# Editing a minibinder against the cobalamin biosynthesis protein CbiX

The target is the cobalamin (vitamin B12) biosynthesis protein CbiX from Peptococcaceae.

Target sequence: MKKAVVMLGHGSRAVVGEANDIIIEIAQQVKDVLQQDIFEVAYMNPKSGRQNLGEAIDKVMAQGVEKIIIAPLFITNGMHIRYDIPEEIEEAKKKYPNVEIVFARIIGADPVLAKLMADRVTEVL

Starting binder: GAEEAAAKAKAETMEVMQQGTEALSLLILALRPKTRAKMRKELDDRIAGYRAQVDAATTAEEYYAVEQELSDFLEDLFIDVLVALKNQ

In silico complex, binder last:
């Protein structure tokens, strides 16, 4: 089964380039850990001037994938997570009726975040 | 009805506020003291403002408008904290 990952961030306005670039830096590390060949980054904020979710889905579909995993770099179950992204997924399924699209869980207040922060504090005790 | 929709929207907005505050509080702890104090204050001040807006709202539409702004702020601050962590 040919798979793609689309890592999805909120994104900031285009002038806040460092904020938008760190999402790509994290994505590259995720891509490397997964050893995932077909991997795109998308931004929910249209003012970022960067690739949106629909564009990323089209790009991976052009490579003939059968499954798309949407991985959200978000800490809250806000309206993007509950309504906007699911709606875009439904539109994509209409356009590509044979693709499986899976929306992974948000990061939230994950215990791994707590472990990371504890490690960073421990480094300077 | 309208009352039920407003109650649901309010509950969802407060849940987003709690989730975001909880997650950001974990990340902020790892910042150097000056940056930690600055971002802690920004988070606290902005959350207080959004809470006041929730208190003033009465309709589902109003609650969801607050939630949208709140969510955007929380996700922006999340990335700002990550940038700060990378740079220290």
């Amino acid at each position: 089964m040919k798979k793609a990952v689309v890592m999805l961030g909120h994104g900031s306005r285009a002038v806040v380039g460092e904020a938008n670039d760190i999402i790509i830096e994290i994505a590259q590390q995720v891509k490397d850990v997964l050893q995932q060949d077909i991997f795109e980054v998308a931004y929910m904020n249209p003012k970022s001037g960067r690739q949106n979710l629909g564009e990323a889905i089209d790009k991976v579909m052009a490579q003939g994938v059968e499954k798309i995993i949407i991985a959200p770099l978000f800490i809250t179950n806000g309206m993007h997570i509950r309504y906007d992204i699911p709606e875009e997924i439904e539109e994509a399924k209409k356009k590509y009726p044979n693709v499986e699209i899976v929306f992974a869980r948000i990061i939230g207040a994950d215990p791994v975040l707590a472990k990371l922060m504890a490690d960073r504090v421990t480094e300077v005790l | 009805g309208a009352e039920e929709a407003a109650a649901k929207a309010k509950a969802e907005t407060m849940e987003v506020m709690q989730q975001g505050t909880e997650a950001l509080s974990l990340l902020i702890l790892a910042l150097r003291p000056k940056t930690r104090a600055k971002m802690r204050k920004e988070l606290d001040d902005r959350i207080a403002g959004y809470r006041a807006q929730v208190d003033a709202a009465t309709t589902a539409e109003e609650y969801y408008a607050v939630e949208q702004e709140l969510s955007d702020f929380l996700e922006d601050l999340f990335i700002d904290v990550l940038v700060a962590l990378k740079n220290q």

Every structure and outcome below is a computational prediction, not a laboratory measurement.

## 1. Position 29

Changing the binder's leucine 29 to glutamine leaves predicted binding essentially unchanged. Both side chains only graze the target's Val121, so a hydrophobic group appears to add little here. The starting design remains the running best.

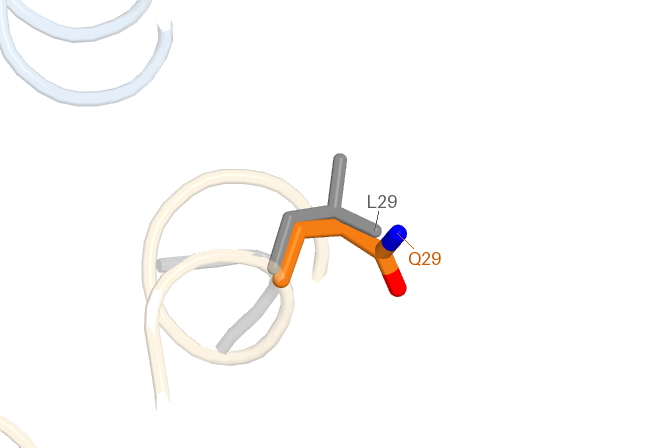
Leucine 29 to glutamine, with the old side chain gray and the new one orange; target residues, blue in these close-ups, are too distant to be drawn. Only one of the repeated predictions is pictured each time, with dashes for its possible hydrogen bonds; the text goes by what most predictions agree on, which may be fewer bonds.

## 2. Positions 29 and 67

With leucine 29 to glutamine and glutamate 67 to aspartate together, predicted affinity rises. Gln29 makes no lasting target contact and was neutral alone, which points to Asp67. The shorter acid gives up a hydrogen bond to the backbone of the target's Met79, but still lies against that residue and keeps its salt bridge to Arg82. It may let neighbors settle closer: the binder's Glu12 and Tyr64 gain hydrogen bonds to the target's Tyr83, and Gln68 now meets Met79. This mutant becomes the running best.

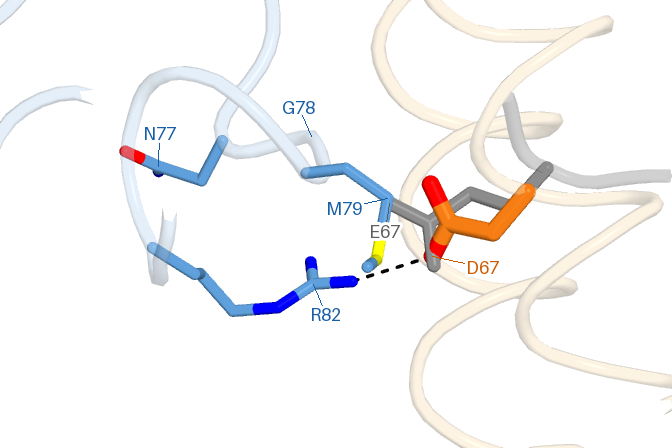
Glutamate 67 to aspartate, with the target's Asn77, Gly78, Met79 and Arg82.

## 3. Positions 75 and 82

Combining glutamate 75 to aspartate with leucine 82 to arginine greatly reduces predicted binding, and no reliable bound structure emerges. In the running best, Glu75 rests against the target's His10 and Phe74 and hydrogen-bonds to Thr76 and the backbone of Ile75 and Thr76. Aspartate may fall short of this loop, while arginine brings charge near the target's hydrophobic Ile22 and Ile26, which Leu82 brushes. Either edit could be responsible, and neither is kept.

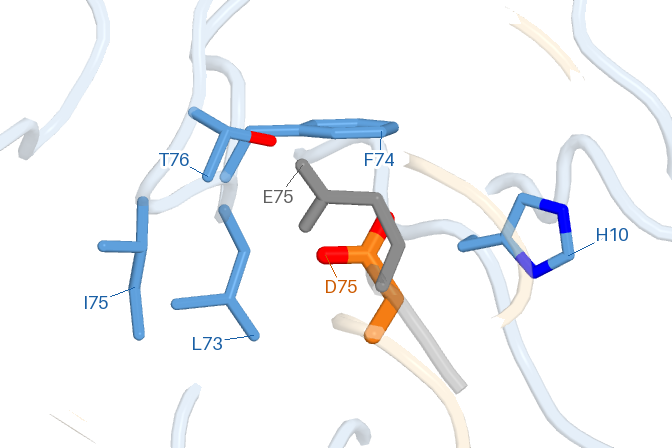
Glutamate 75 to aspartate, with the target's His10 and Leu73 through Thr76.

## 4. Position 78

Predicted affinity falls sharply on changing phenylalanine 78 to leucine. The binder's aromatic ring spans the target's Leu73, Ile75 and Ile107, whereas leucine reaches only Ile75. The smaller side chain probably leaves this hydrophobic patch underfilled, and Phe78 stays.

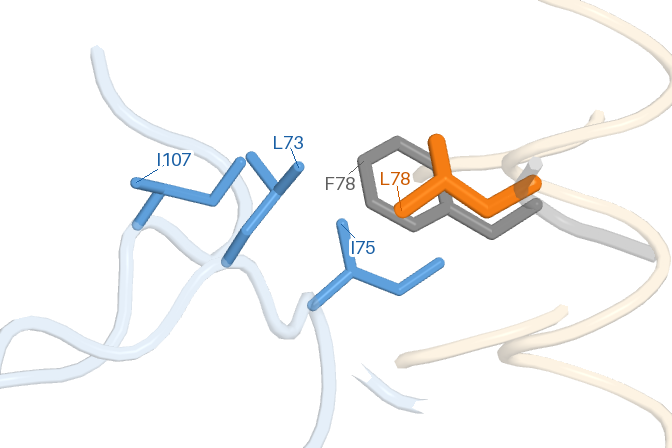
Phenylalanine 78 to leucine, with the target's Leu73, Ile75 and Ile107.

## 5. Position 78

Phenylalanine 78 to isoleucine also brings a large fall in predicted affinity. The complex is too uncertain to assign new contacts. Taken with leucine, this suggests that hydrophobicity alone cannot replace the ring's breadth across the target's Leu73, Ile75 and Ile107. The edit is discarded.

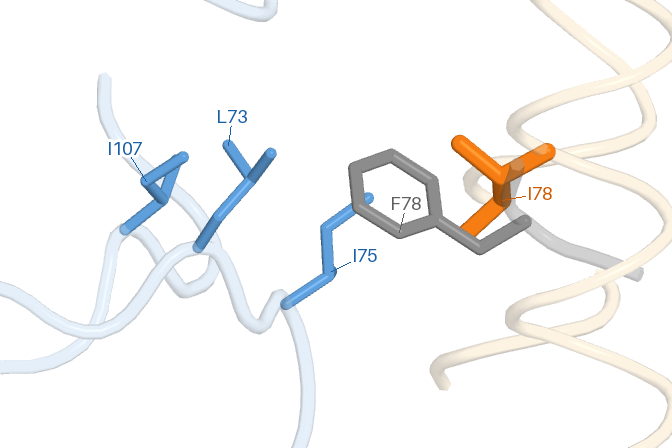
Phenylalanine 78 to isoleucine, with the target's Leu73, Ile75 and Ile107.

## 6. Position 12

Glutamate 12 to lysine reduces predicted binding. Lysine still lies along the target's Arg82, but the salt bridge and the hydrogen bond to Tyr83 disappear, plausibly because a positive charge now faces arginine. The binder's Tyr64 also loses the target's Met79 and Tyr83, although Val16 gains contact with Gly78. Glu12 is retained.

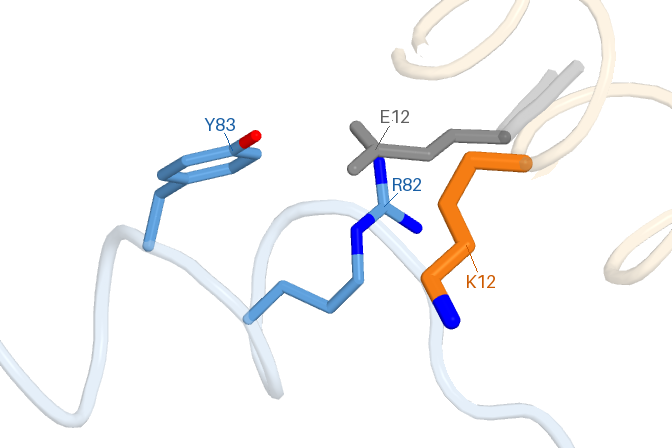
Glutamate 12 to lysine, with the target's Arg82 and Tyr83.

## 7. Positions 24 and 82

For leucine 24 to alanine plus leucine 82 to tryptophan, predicted affinity falls steeply, leaving no trustworthy binding arrangement. Alanine may remove the support that Leu24 gives the target's Ile75, and tryptophan may crowd the target's Ile22 and Ile26. The effects cannot be separated, and both leucines stay.

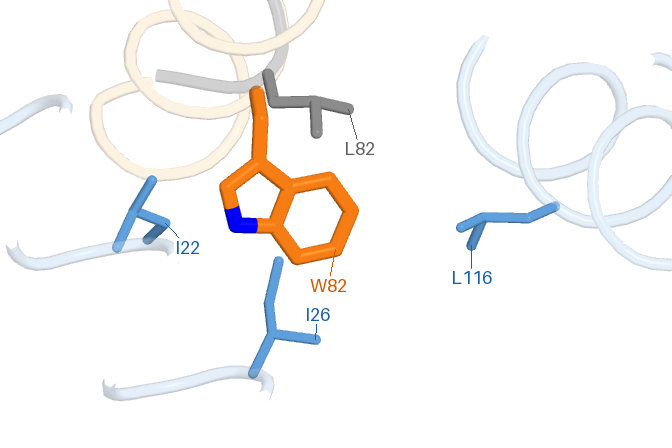
Leucine 82 to tryptophan, with the target's Ile22, Ile26 and Leu116.

## 8. Position 27

Predicted binding is reduced by leucine 27 to phenylalanine. The ring keeps the contact with the target's Met117 and adds Leu113. However, the binder's Gln19 loses its hydrogen bond to the backbone of the target's Asn77, and Ala23 parts from Ile75. The extra bulk may displace the binder's first helix, and the edit is dropped.

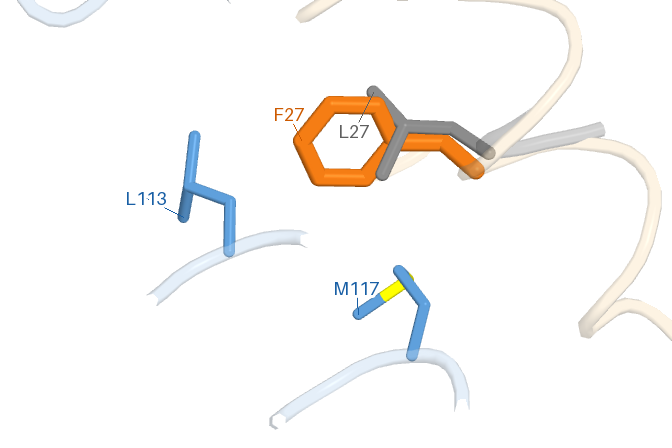
Leucine 27 to phenylalanine, with the target's Leu113 and Met117.

## 9. Position 30

Alanine 30 to glycine improves predicted binding. Both residues only skim the target's Met117, so the contacts do not explain the gain. Removing the methyl group might ease the fit, although glycine usually makes a helix less stable. Gly30 joins the running best.

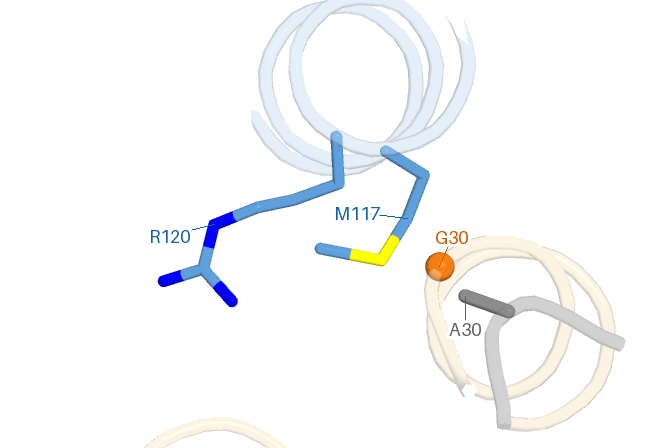
Alanine 30 to glycine, with the target's Met117 and Arg120.

## 10. Positions 16 and 30

Pairing valine 16 to glutamine with glycine 30 to isoleucine sends predicted affinity far down. Gln16 contacts the target's Gly78 where valine met Thr76, and Ile30 presses on Met117. The binder's Glu12, Gln19 and Glu22 lose, respectively, packing with the target's Arg82, the hydrogen bond to Asn77 and contact with Ala109. The binder's Ser71 gains a hydrogen bond to the backbone of the target's Met79, and Phe78 reaches Phe74. The first helix may have shifted, through either edit or both, and the mutant is set aside.

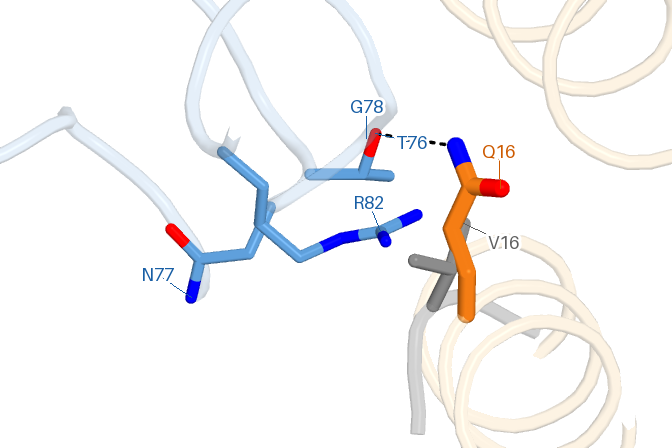
Valine 16 to glutamine, with the target's Thr76, Asn77, Gly78 and Arg82.

## 11. Position 26

Leucine 26 to phenylalanine causes a large reduction in predicted binding. Leucine sits against the target's Ala109 and Ala114, while the ring keeps only Ala114, and the binder's Phe78 loses the target's Ile107. This surface may lie too close to accommodate a rigid ring. Leu26 remains.

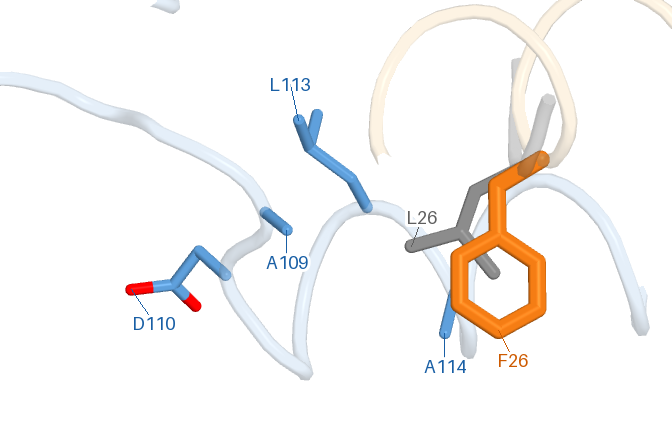
Leucine 26 to phenylalanine, with the target's Ala109, Asp110, Leu113 and Ala114.

## 12. Position 21

Predicted affinity rises with threonine 21 to isoleucine. Neither residue makes persistent contact with the target, and the binder's Glu22 loses its packing against the target's Ala109, so the contacts offer no explanation. Isoleucine suits a helix better than threonine and might steady the binder itself. This mutant is the new running best.

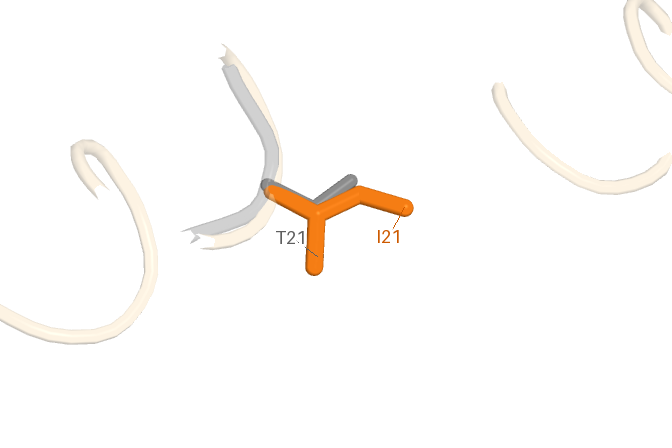
Threonine 21 to isoleucine, with no target residue near enough to be drawn.

## 13. Position 76

Aspartate 76 to glutamate makes little difference to predicted binding. A hydrogen bond to the target's His10 gives way to simple packing against it, and the binder's Glu22 regains the target's Ala109. The hydrogen bond appears dispensable, and the running best stands.

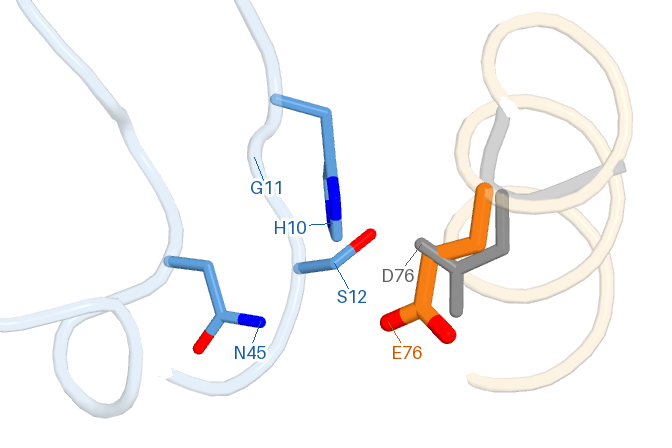
Aspartate 76 to glutamate, with the target's His10, Gly11, Ser12 and Asn45.

## 14. Positions 29 and 83

With glutamine 29 to glutamate and valine 83 to alanine, predicted affinity falls. Glu29 loses a marginal contact with the target's Val121, and Ala83 scarcely reaches the target's Glu18 and Ile22, against which valine nestles. The binder's Glu22 again meets the target's Ala109. Lost packing at position 83 is a plausible cause, but the added charge may also matter. Neither edit is carried forward.

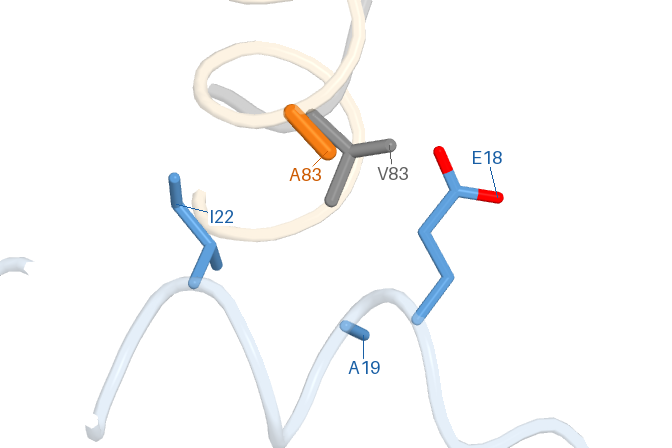
Valine 83 to alanine, with the target's Glu18, Ala19 and Ile22.

## 15. Position 22

Predicted binding holds steady after glutamate 22 to aspartate. Either acid only brushes the target's Ala109, which the binder's Leu26 now contacts. Side-chain length seems to matter little at this margin, and the running best keeps Glu22.

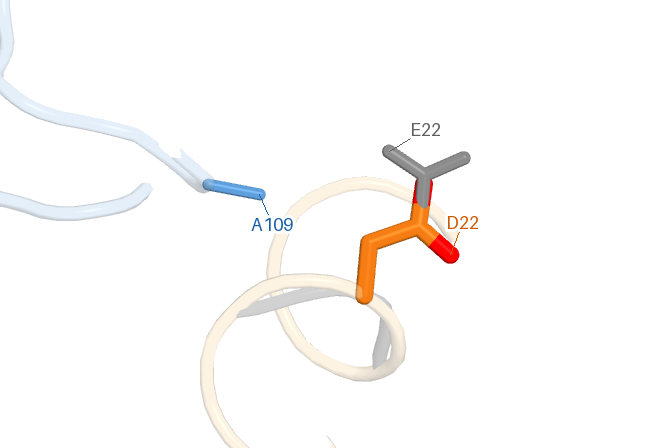
Glutamate 22 to aspartate, with the target's Ala109.

## 16. Position 76

Aspartate 76 to asparagine leaves predicted affinity about the same. The neutral amide preserves the hydrogen bond to the target's His10, suggesting that this position needs no negative charge. Asp76 stays.

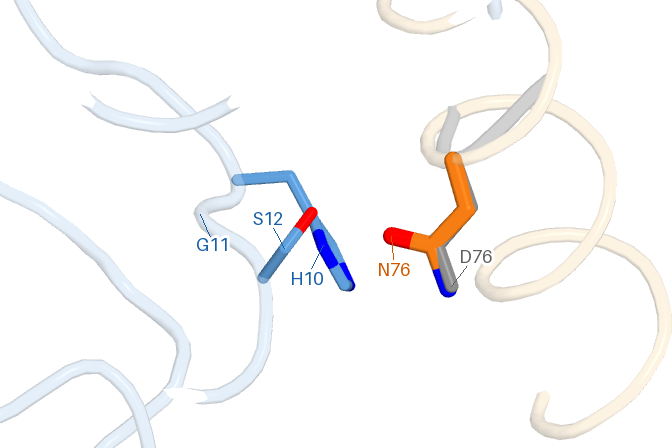
Aspartate 76 to asparagine, with the target's His10, Gly11 and Ser12.

## What the predictions favor against CbiX

The best design is mutant 12, which carries threonine 21 to isoleucine, leucine 29 to glutamine, alanine 30 to glycine and glutamate 67 to aspartate. Its interface is modelled with confidence, and its predicted binding is greatly improved over the start.

Final binder: GAEEAAAKAKAETMEVMQQGIEALSLLIQGLRPKTRAKMRKELDDRIAGYRAQVDAATTAEEYYAVDQELSDFLEDLFIDVLVALKNQ

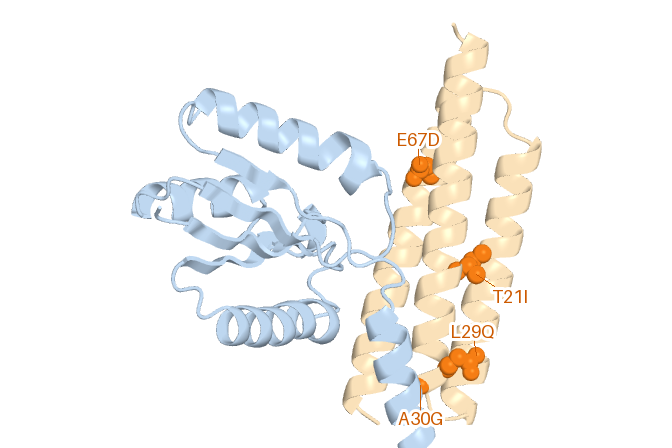
The final complex, with the target pale blue, the binder pale orange and side chains that differ from the start as orange spheres.

The predictions favor a broad aromatic ring at binder position 78, covering the target's Leu73, Ile75 and Ile107, and leucines at 26 and 27, facing Ala114 and Met117. The target's Arg82 is best met by acids, with glutamate at binder position 12 and aspartate at 67, while the binder's Tyr64 and Gln68 rest on the target's Met79. Glycine at binder position 30 and isoleucine at 21 are favored for unclear reasons, and positions 22 and 76 tolerate conservative edits.

The binder's Glu75, with its hydrogen bonds to the target's loop at Ile75 and Thr76, is worth preserving, as are Val16, Leu24, Leu82 and Val83, although each was edited only in a pair. The predictions argue most directly against leucine or isoleucine at binder position 78, phenylalanine at 26 or 27, and a positive charge at 12.